Learning from a designed binder for a bacterial DNA polymerase

The target is a DNA-directed DNA polymerase from bacteria, possibly a single domain of it.

Target sequence: MSGRKIVHVDMDAFFASVEIRDHPSLRGKPVAVAYHGPRSVVTTASYEARAFGVHSALPLRMALQRCPGLIVVEPRMVVYREVSQQIQQVFHTYTDLVEMMSVDEAFLYLTNPL

Starting binder sequence: RKRREYTYAVRFVVKNPDGSTLLSFNVTYQVDDDDEKEVEEVKEAISDLALKIAIIILGAPNLKEAVFENFEEAFESLLKKQ

This is the structural model for those sequences.
């Protein structure tokens, strides 16, 4: 046994990917996951939207200015938690040492050869 | 047994069929010695993990085209010992 193996998992565009999975008509389109409102910010942007400069934490008003065809969908946190729990079950098949940082980010500590 | 620890930070990327990124893995691996078998076991585990996650997030129709576009580059980084 030589060395510790640490796997950091970052599921980039997680919310947007789940929305596109559930609504295939969004595939290939600029999508932002965000609540509507005067202080709303983009939670997650699809890669098509990112080409217009839309990114997480960008005010939604600015996102719509940068990308006039932007499709805005509101977050479905119950769904994201359910998906994350399914993914977490997969993590536990590799190790008992799983540290969930958020629904879309984790550290896995692989203590022995697989 | 010698303790020469080198840390690699290797990025594995899973892409959607349209070329956009779905998810990425950042693997940190400390290597005491030149152990190619252990490195290969890590690569196999990460590939298996990526497939299972992609199935959950994408569903079957998109899976075969999405999973492995950048994976080969990441494996090359893991094989380089300091």
């Amino acid at each position: 046994m030589s060395g510790r193996k640490i796997v950091h998992v970052d599921m980039d565009a997680f919310f947007a990917s789940v929305e596109i999975r559930d609504h295939p008509s969004l595939r290939g389109k600029p999508v932002a996951v965000a609540y509507h409102g005067p202080r709303s910010v983009v939670t997650t942007a699809s890669y098509e939207a990112r080409a217009f400069g839309v990114h997480s934490a960008l005010p939604l008003r600015m996102a719509l200015q940068r990308c006039p065809g932007l499709i805005v969908v509101e977050p479905r946190m119950v769904v994201y938690r359910e998906v994350s729990q399914q993914i977490q079950q997969v993590f536990h098949t590799y190790t008992d040492l799983v540290e969930m940082m958020s629904v879309d980010e984790a550290f896995l500590y692989l203590t022995n050869p697989l | 047994r010698k303790r020469r620890e080198y840390t690699y930070a290797v990025r594995f990327v899973v892409k959607n069929p349209d070329g956009s990124t779905l998810l990425s893995f950042n693997v940190t691996y400390q290597v005491d010695d030149d152990d190619e078998k252990e490195v290969e076991e890590v690569k196999e585990a990460i590939s298996d993990l990526a497939l299972k996650i992609a199935i959950i997030i994408l569903g079957a129709p998109n899976l075969k085209e999405a999973v492995f576009e950048n994976f080969e580059e990441a494996f090359e980084s893991l094989l380089k010992k300091q």

Every structure and every outcome described here was computed by models, and nothing was measured in the laboratory.

Trial 1 combined Thr21Lys, Tyr29Leu and Glu38Ile. In the starting binder, loop residue Thr21 rested on the target's Tyr47, and Tyr29, on a strand, had no steady partner. Glu38, on the long helix, hydrogen-bonded to the target's Ser2 and formed a salt bridge with its Lys5. The outcome was predicted to be essentially unchanged, so the starting design was kept. Lys21 still lay on Tyr47, Leu29 grazed Ile6 and Val7, and Ile38 kept only its packing against Lys5. The salt bridge was apparently not essential in the model, since its loss came without a clear penalty.

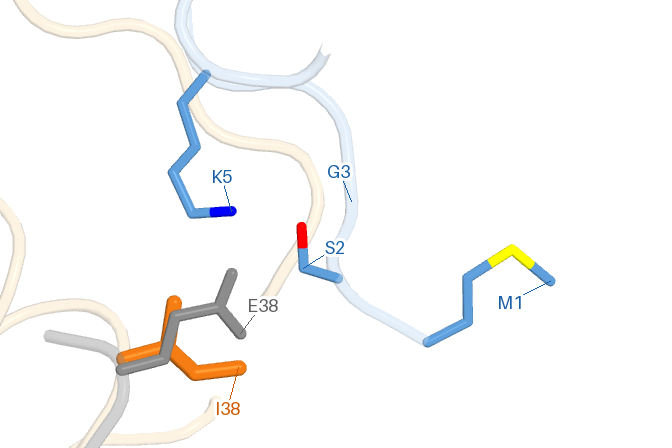
Close-up of Glu38Ile, with the old side chain in gray, the new one in orange and the target's Ser2, Gly3 and Lys5 among the residues in blue. Here and below, any dashes link polar atoms that lie close in one sampled model; the discussion ignores those that don't recur across predictions.

Trial 2 brought Thr21Ala, Leu23Ile, Phe25Tyr and Leu49Lys. On the binder's strand, Leu23 made slight contact with the target's Asp12 and Phe25 had no steady contact. On the helix, Leu49 packed against Phe91 and Tyr94, and its backbone hydrogen-bonded to Tyr94. This was a large predicted loss, and the swaps were dropped. The model no longer placed the binder dependably, so no new contacts can be described. A likely contributor is Lys49, which put a positive charge where a nonpolar side chain had met two aromatic rings, but four swaps came together.

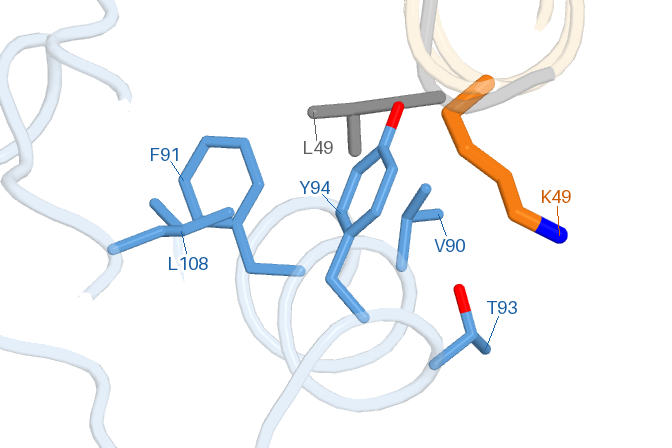
Close-up of Leu49Lys beside the target's Val90, Phe91, Tyr94 and Leu108.

Trial 3 made four swaps: Arg1Met, Tyr29Asp, Ile57Trp and Leu58Tyr. Arg1 and Tyr29 had no steady contacts. Near the end of the helix, Ile57 packed on the target's Phe14, Ser17 and Ile87, while Leu58 only brushed Arg21. The result was a predicted loss, and the best design so far stayed in place. Trp57 touched more of the target than Ile57 had, adding Met11, Arg21 and Val83, and Asp29 formed a salt bridge with Lys5. Yet the binder's Val42, Ala45 and Ile46 lost their packing on Lys5, Tyr94 and Val7. Perhaps the bulk of Trp57 cost the rest of the helix its fit.

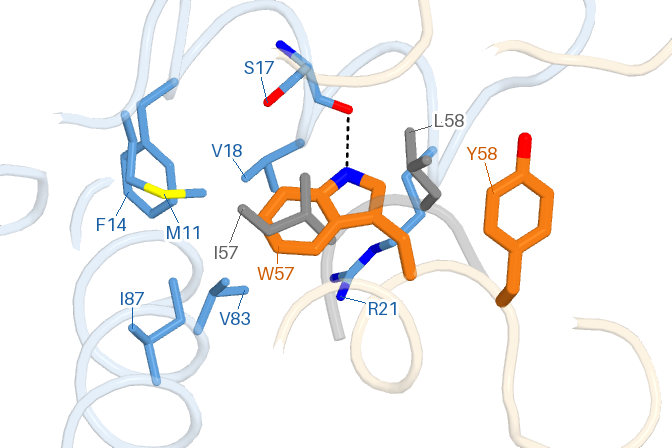
Close-up of Ile57Trp and Leu58Tyr near the target's Phe14, Ser17, Arg21 and Ile87.

Trial 4 joined Ser20Lys, Thr21Lys, Ala45Leu and Leu49Met. Ser20 faced no steady partner, Thr21 lay on Tyr47, and Ala45, on the helix, packed on the target's Tyr94 and Leu114. Leu49 had the same contacts with Phe91 and Tyr94 as before. The prediction barely moved, and nothing was carried forward. Lys21 stayed on Tyr47, Leu45 exchanged Leu114 for Leu110, and Met49 kept all of Leu49's contacts. Met and Leu are both nonpolar and similar in size, which probably explains the easy exchange at 49.

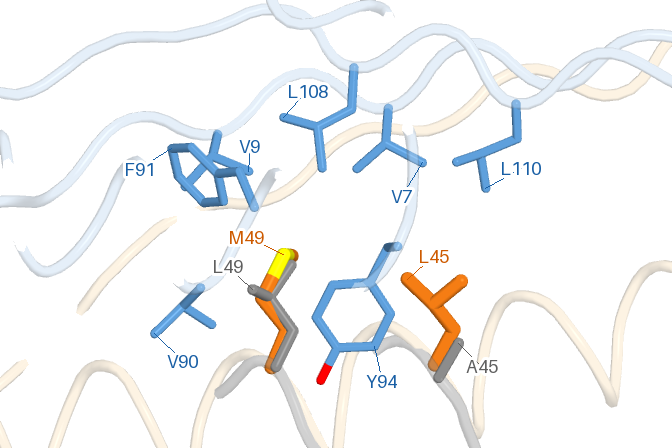
Close-up of Leu49Met and Ala45Leu facing the target's Val90, Phe91, Tyr94 and Leu110.

Trial 5 tested Leu22Ile, Phe25Arg and Ile56Gln. Strand residue Leu22 lightly touched the target's Ser17 and Tyr47, Phe25 had no steady contact, and Ile56, on the helix, packed on Gln86 and Ile87. A large predicted loss followed, and the swaps were discarded. Again the binder had no dependable placement. Gln56 offered a polar group where Ile56 had met the nonpolar Ile87, a plausible weakness, although Arg25 may have mattered too.

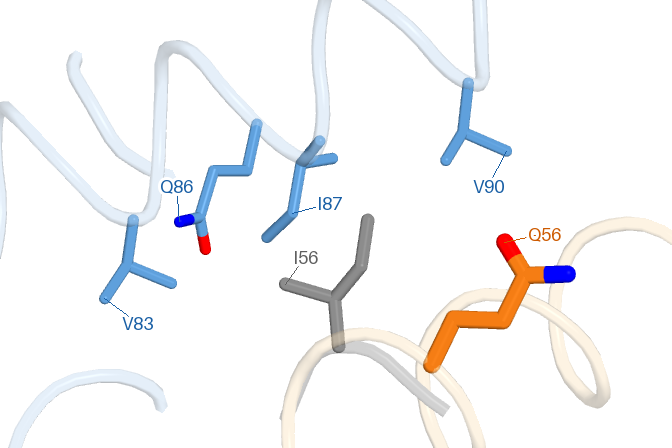
Close-up of Ile56Gln near the target's Val83, Gln86, Ile87 and Val90.

Trial 6 introduced Asp18Ile, Leu23Lys and Leu58Glu. Asp18, in a loop, had no steady contact; Leu23 and Leu58 made only slight ones, with Asp12 and Arg21. The design came out with a predicted loss and was not kept. Lys23 hydrogen-bonded to the target's Ser17 and Glu58 formed a salt bridge with its Arg27, but Thr21 left Tyr47 and Ile46 left Val7. The new polar contacts seemingly did not make up for the packing lost elsewhere.

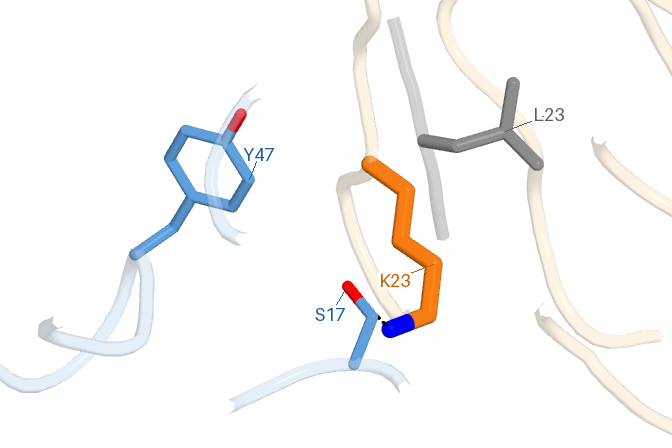
Close-up of Leu23Lys near the target's Ser17 and Tyr47, with the old binder laid onto the new pose.

Trial 7 paired Leu23Arg with Glu38Ser and Ile56Glu. The old residues were the lightly placed Leu23, Glu38 with its salt bridge to Lys5, and Ile56 on Gln86 and Ile87. This too was a large predicted loss, leaving the best design so far unchanged. No dependable placement remained to examine. Glu56 would have brought a negative charge to the nonpolar spot beside Ile87, a likely problem, though not one isolated from the other two swaps.

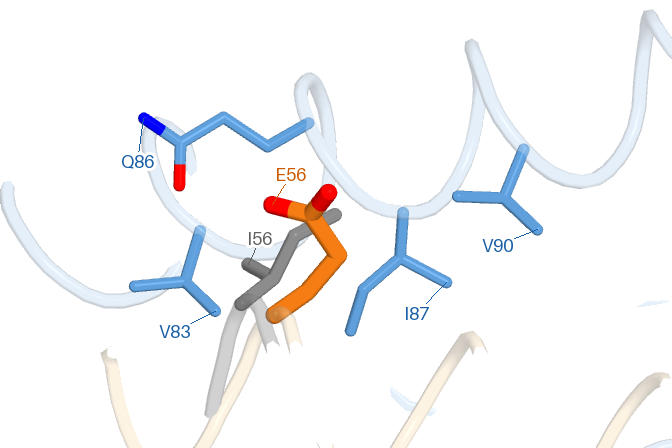
Close-up of Ile56Glu near the target's Val83, Gln86, Ile87 and Val90.

Trial 8 had Leu23Lys again, now with Glu41Asn and Val42Gln. On the helix, Glu41 only grazed the target's Pro113, while Val42 packed on Lys5. It was a predicted loss, and the swaps were set aside. Gln42 still lay on Lys5 and Lys23 lightly touched Ser17 and Tyr47, but Thr21 lost Tyr47 and Ala45 lost Tyr94. Lys23 had now appeared in two losing groups, each time with Thr21 coming off Tyr47; this hints that the charge sat poorly there.

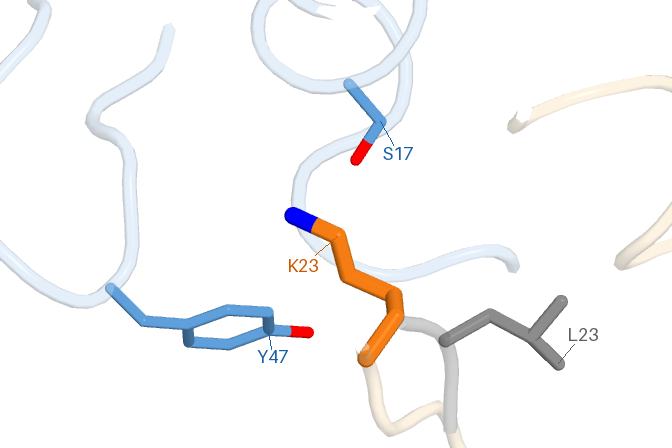
Close-up of Leu23Lys near the target's Ser17 and Tyr47, with the old binder laid onto the new pose.

Trial 9 combined Ser24Ala, Gln30Thr, Glu38Val and Leu49Met. On the strand, Ser24 grazed the target's Asp10 and Gln30 grazed Arg4. Glu38 held Ser2 and Lys5, and Leu49 sat on Phe91 and Tyr94. This was a predicted gain, and all four swaps were carried forward. The backbones of Ala24 and Thr30 now paired with those of Asp12 and Ile6, Val38 only skimmed Lys5, and Met49 reached Leu108 as well as its old partners. Met49's nonpolar reach may have helped, but the four effects cannot be separated.

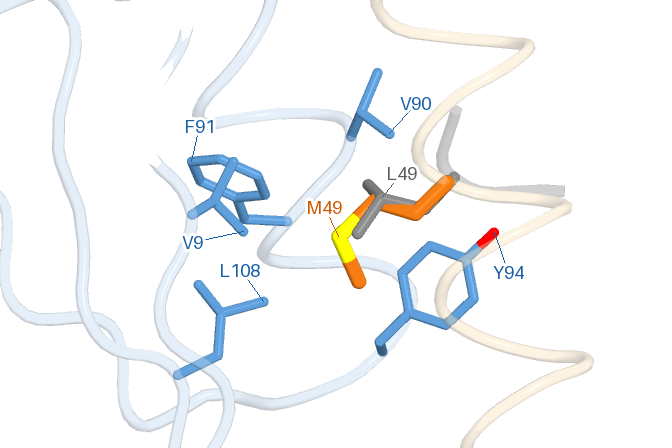
Close-up of Leu49Met beside the target's Val90, Phe91, Tyr94 and Leu108.

Trial 10 added Glu40Asn, Ile53Ser and Ala66Ile. Neither Glu40, on the helix, nor Ala66, in a loop, had a steady contact, whereas Ile53 packed on the target's Ile87 and Phe91. Another predicted gain resulted, and these swaps joined the best design so far. Ser53 kept Ile87 but lost Phe91. Nearby, Met49 gained Val90 while giving up its backbone hydrogen bond to Tyr94, and Asp48 now packed on Tyr94. The contacts do not clearly explain the gain.

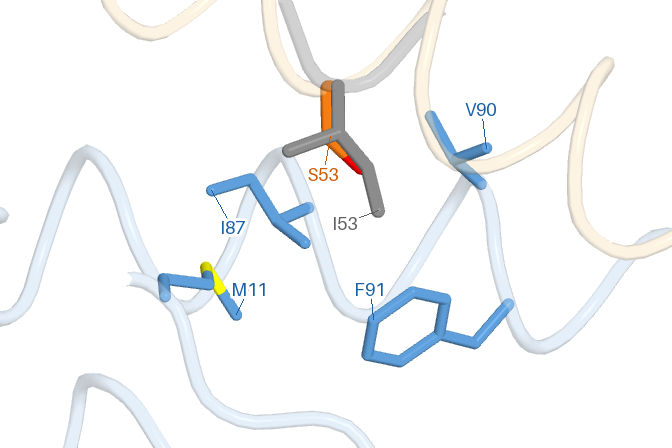
Close-up of Ile53Ser near the target's Met11, Ile87, Val90 and Phe91.

Trial 11 tried Val27Ile, Ile57Thr and Leu58Asn. Val27, on the strand, packed on the target's Val9; Ile57 covered Phe14, Ser17 and Ile87; Leu58 grazed Ser17 and Arg21. The change was a predicted loss and was not adopted. Ile27 held on to Val9, but Thr57 kept only Phe14 and Asn58 only a light touch on Arg21. The smaller Thr57 covered less of the target, though this trial alone cannot show whether that caused the loss.

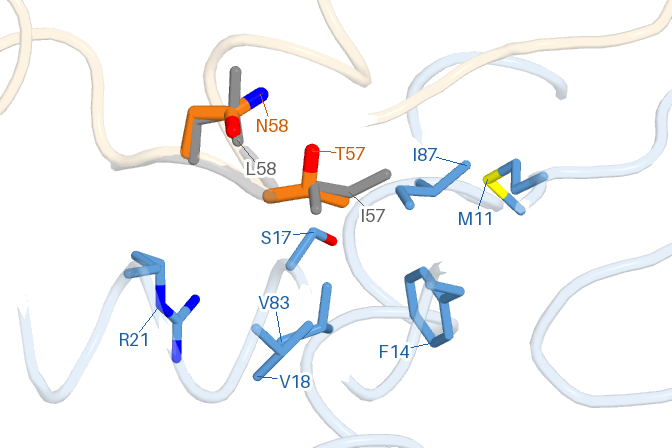
Close-up of Ile57Thr and Leu58Asn near the target's Phe14, Ser17, Arg21 and Ile87.

Trial 12 repeated Val27Ile and Ile57Thr, this time with Thr21Lys, while Leu58 stayed. The old contacts were those of Thr21 with Tyr47, Val27 with Val9, and Ile57 with Phe14, Ser17 and Ile87. Prediction put it level with the best design so far, which was retained. Lys21 and Ile27 kept their partners, and Thr57 again held only Phe14. Thr57 therefore looked tolerable, and suspicion for the previous loss shifts towards the polar Asn58, though Lys21 differed as well.

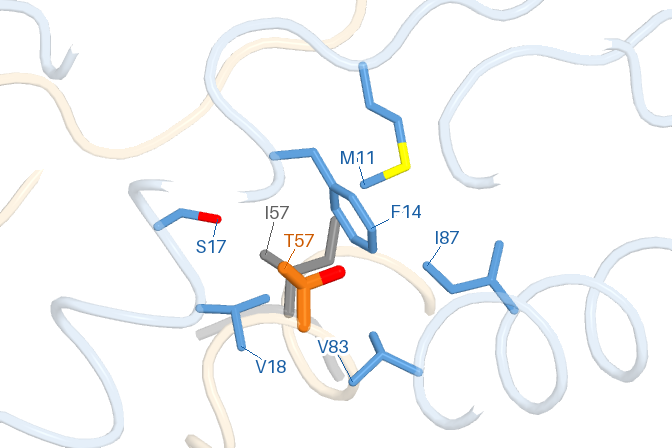
Close-up of Ile57Thr near the target's Phe14, Ser17, Val83 and Ile87.

Trial 13 comprised Phe25Ile, Asp32Asn and Leu58Val. Phe25 now packed on the target's Met11. Loop residue Asp32 lay on Gly3 and Arg4, with both its backbone and its side chain hydrogen-bonded to Arg4's backbone. Leu58 had its slight contacts with Ser17 and Arg21. No real change was predicted, and the earlier design remained. Ile25 still covered Met11, Asn32 kept the backbone pairing but not the side-chain bond, and Val58 grazed Arg21. Ile25 and Val58 preserved nonpolar character, which may be why they were tolerated.

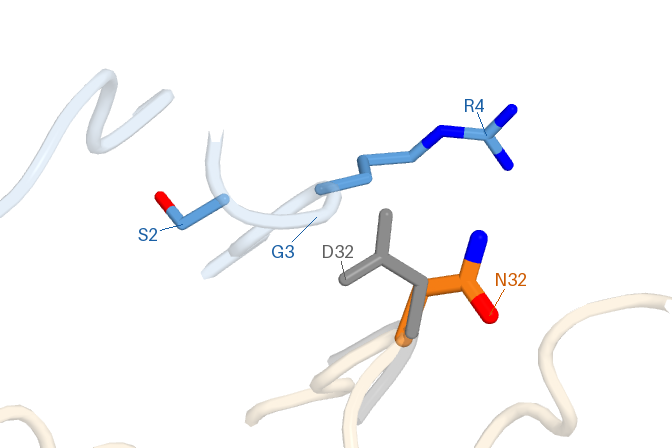
Close-up of Asp32Asn near the target's Ser2, Gly3 and Arg4.

Trial 14 put together Ala24Val, Asp48Arg and Ile56Ala. Ala24 paired with Asp12 through the backbone, Asp48 hydrogen-bonded to and packed on the target's Tyr94, and Ile56 covered Gln86 and Ile87. The swaps brought a predicted loss and went no further. Val24 kept its pairing and added packing on Asp12 and Tyr47, but Arg48 merely brushed Tyr94 and Ala56 lost Ile87. The smaller side chain at 56 probably left Ile87 less covered, one of several possible causes.

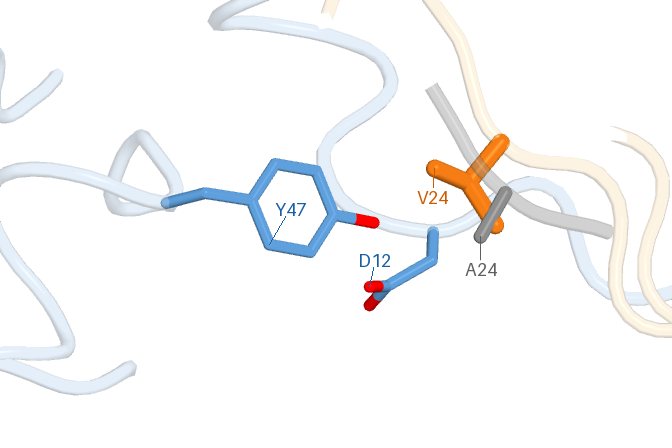
Close-up of Ala24Val near the target's Asp12 and Tyr47.

Trial 15 consisted of Leu22Val, Phe25Tyr and Glu65Leu. Leu22 lightly touched Ser17 and Tyr47, Phe25 packed on Met11, and Glu65, in a loop, had no steady contact. A predicted loss was the result, so the best design so far stood. Val22's backbone hydrogen-bonded to the target's Ser17, Tyr25 still lay on Met11, and Leu65 remained without a partner. These contacts do not explain the loss.

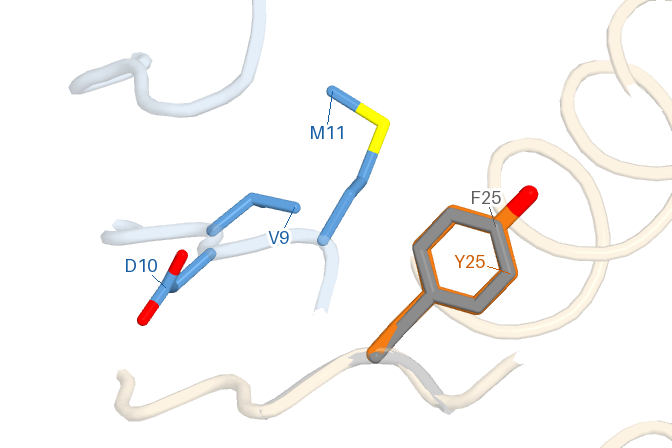
Close-up of Phe25Tyr near the target's Val9, Asp10 and Met11.

Trial 16 united Leu23Glu, Ala45Ser and Ile57Arg. Leu23 had slight contacts with Asp12, Ser17 and Tyr47, Ala45 packed on Tyr94, and Ile57 sat on Phe14, Ser17 and Ile87. It proved a large predicted loss, and none of the swaps survived. Glu23 hydrogen-bonded to Ser17, Ser45 stayed on Tyr94, and Arg57 packed on Met11, Phe14 and Ile87 while its side chain bonded to Asp12's backbone. Even with these contacts, a charge at 57 among largely nonpolar neighbors may have been costly; Glu23 is a second suspect.

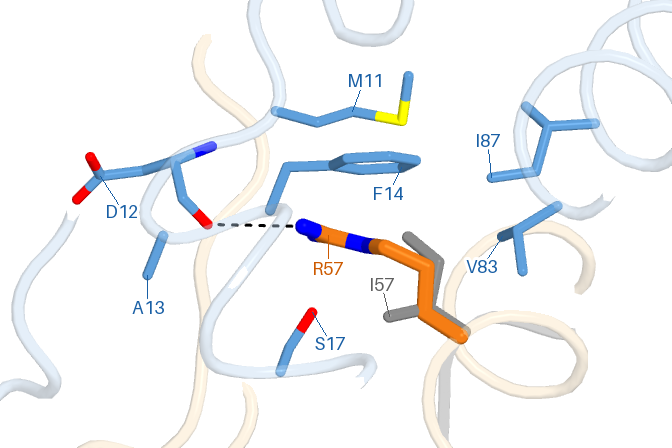
Close-up of Ile57Arg near the target's Met11, Asp12, Phe14 and Ile87.

Trial 17 grouped Ala24Leu, Asp48Glu, Ile57Lys and Ile66Leu. Ala24 had its backbone pairing with Asp12, Asp48 its hydrogen bond and packing on Tyr94, and Ile57 its three partners; Ile66 had none. Here too the predicted loss was large, and the design was rejected. Leu24 added packing on Asp12 and Tyr47, Glu48 kept the hydrogen bond but not the packing, and Lys57 hydrogen-bonded to Ser17 while touching Phe14, Val83 and Ile87. As with Arg57, the charge may have suited this nonpolar patch badly, but four swaps share the result.

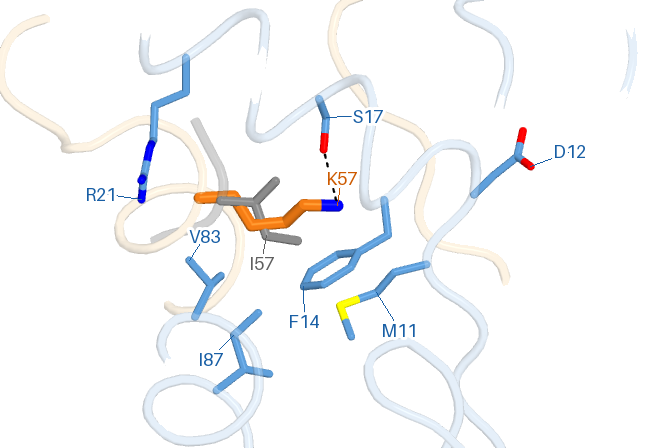
Close-up of Ile57Lys near the target's Phe14, Ser17, Val83 and Ile87.

Trial 18 assembled Arg3Val, Val27Tyr and Asn62Met. Arg3, in a loop, grazed the target's Ser2, Val27 packed on Val9, and Asn62, in another loop, had no steady contact. The prediction was about even, and the best design so far was kept. Val3 touched nothing steadily, Tyr27 covered both Val7 and Val9, and Met62 lay on Arg27. The larger aromatic ring at 27 probably gave the wider coverage, without a clear benefit overall.

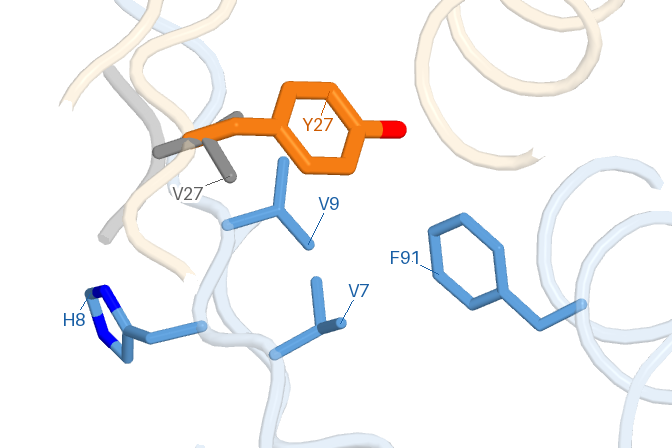
Close-up of Val27Tyr near the target's Val7, His8, Val9 and Phe91.

The overall best was therefore the design from trial 10, carrying Ser24Ala, Gln30Thr, Glu38Val, Glu40Asn, Leu49Met, Ile53Ser and Ala66Ile. Against the starting design, it was a large predicted gain.

Final binder sequence: RKRREYTYAVRFVVKNPDGSTLLAFNVTYTVDDDDEKVVNEVKEAISDMALKSAIIILGAPNLKEIVFENFEEAFESLLKKQ

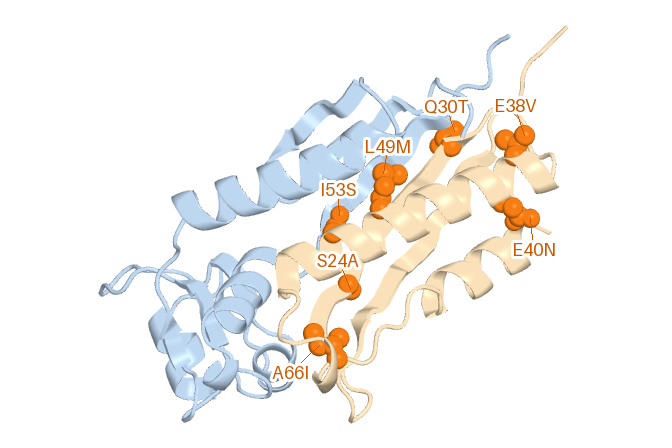
The whole final complex, with the target in pale blue, the binder in pale orange and the side chains that differ from the start as orange spheres.

The predictions favor a binder that meets this target with a strand and a helix. Along the strand, the backbones of residues 24, 26, 28 and 30 pair with the target's Asp12, Asp10, His8 and Ile6, and Asp32 continues the pairing at Arg4. Between them, Phe25 and Val27 cover Met11 and Val9. Position 27 accepted Ile or Tyr without a clear change, and 25 accepted Ile, while Tyr and Arg at 25 appeared only in losing groups. Small Ala suits 24; Val and Leu there came with losses, though never alone.

On the helix, position 49 wants a nonpolar side chain, Leu or Met, against Phe91 and Tyr94. Ile56 is best left alone, since Gln, Glu and Ala all came with losses. Position 57 tolerated Thr, but Trp, Arg and Lys all fell in losing groups. Asp48 is worth keeping for Tyr94, as Arg and Glu both accompanied losses. Not every contact needs to be greasy or charged: Ser53 was part of a gain, and the salt bridge from Glu38 to Lys5 proved dispensable.

The main things to avoid are charges at 23, 49, 56 and 57, and polar replacements at 58, where Val was tolerated. Because swaps were always grouped, these remain leanings of the model, and each would need testing alone.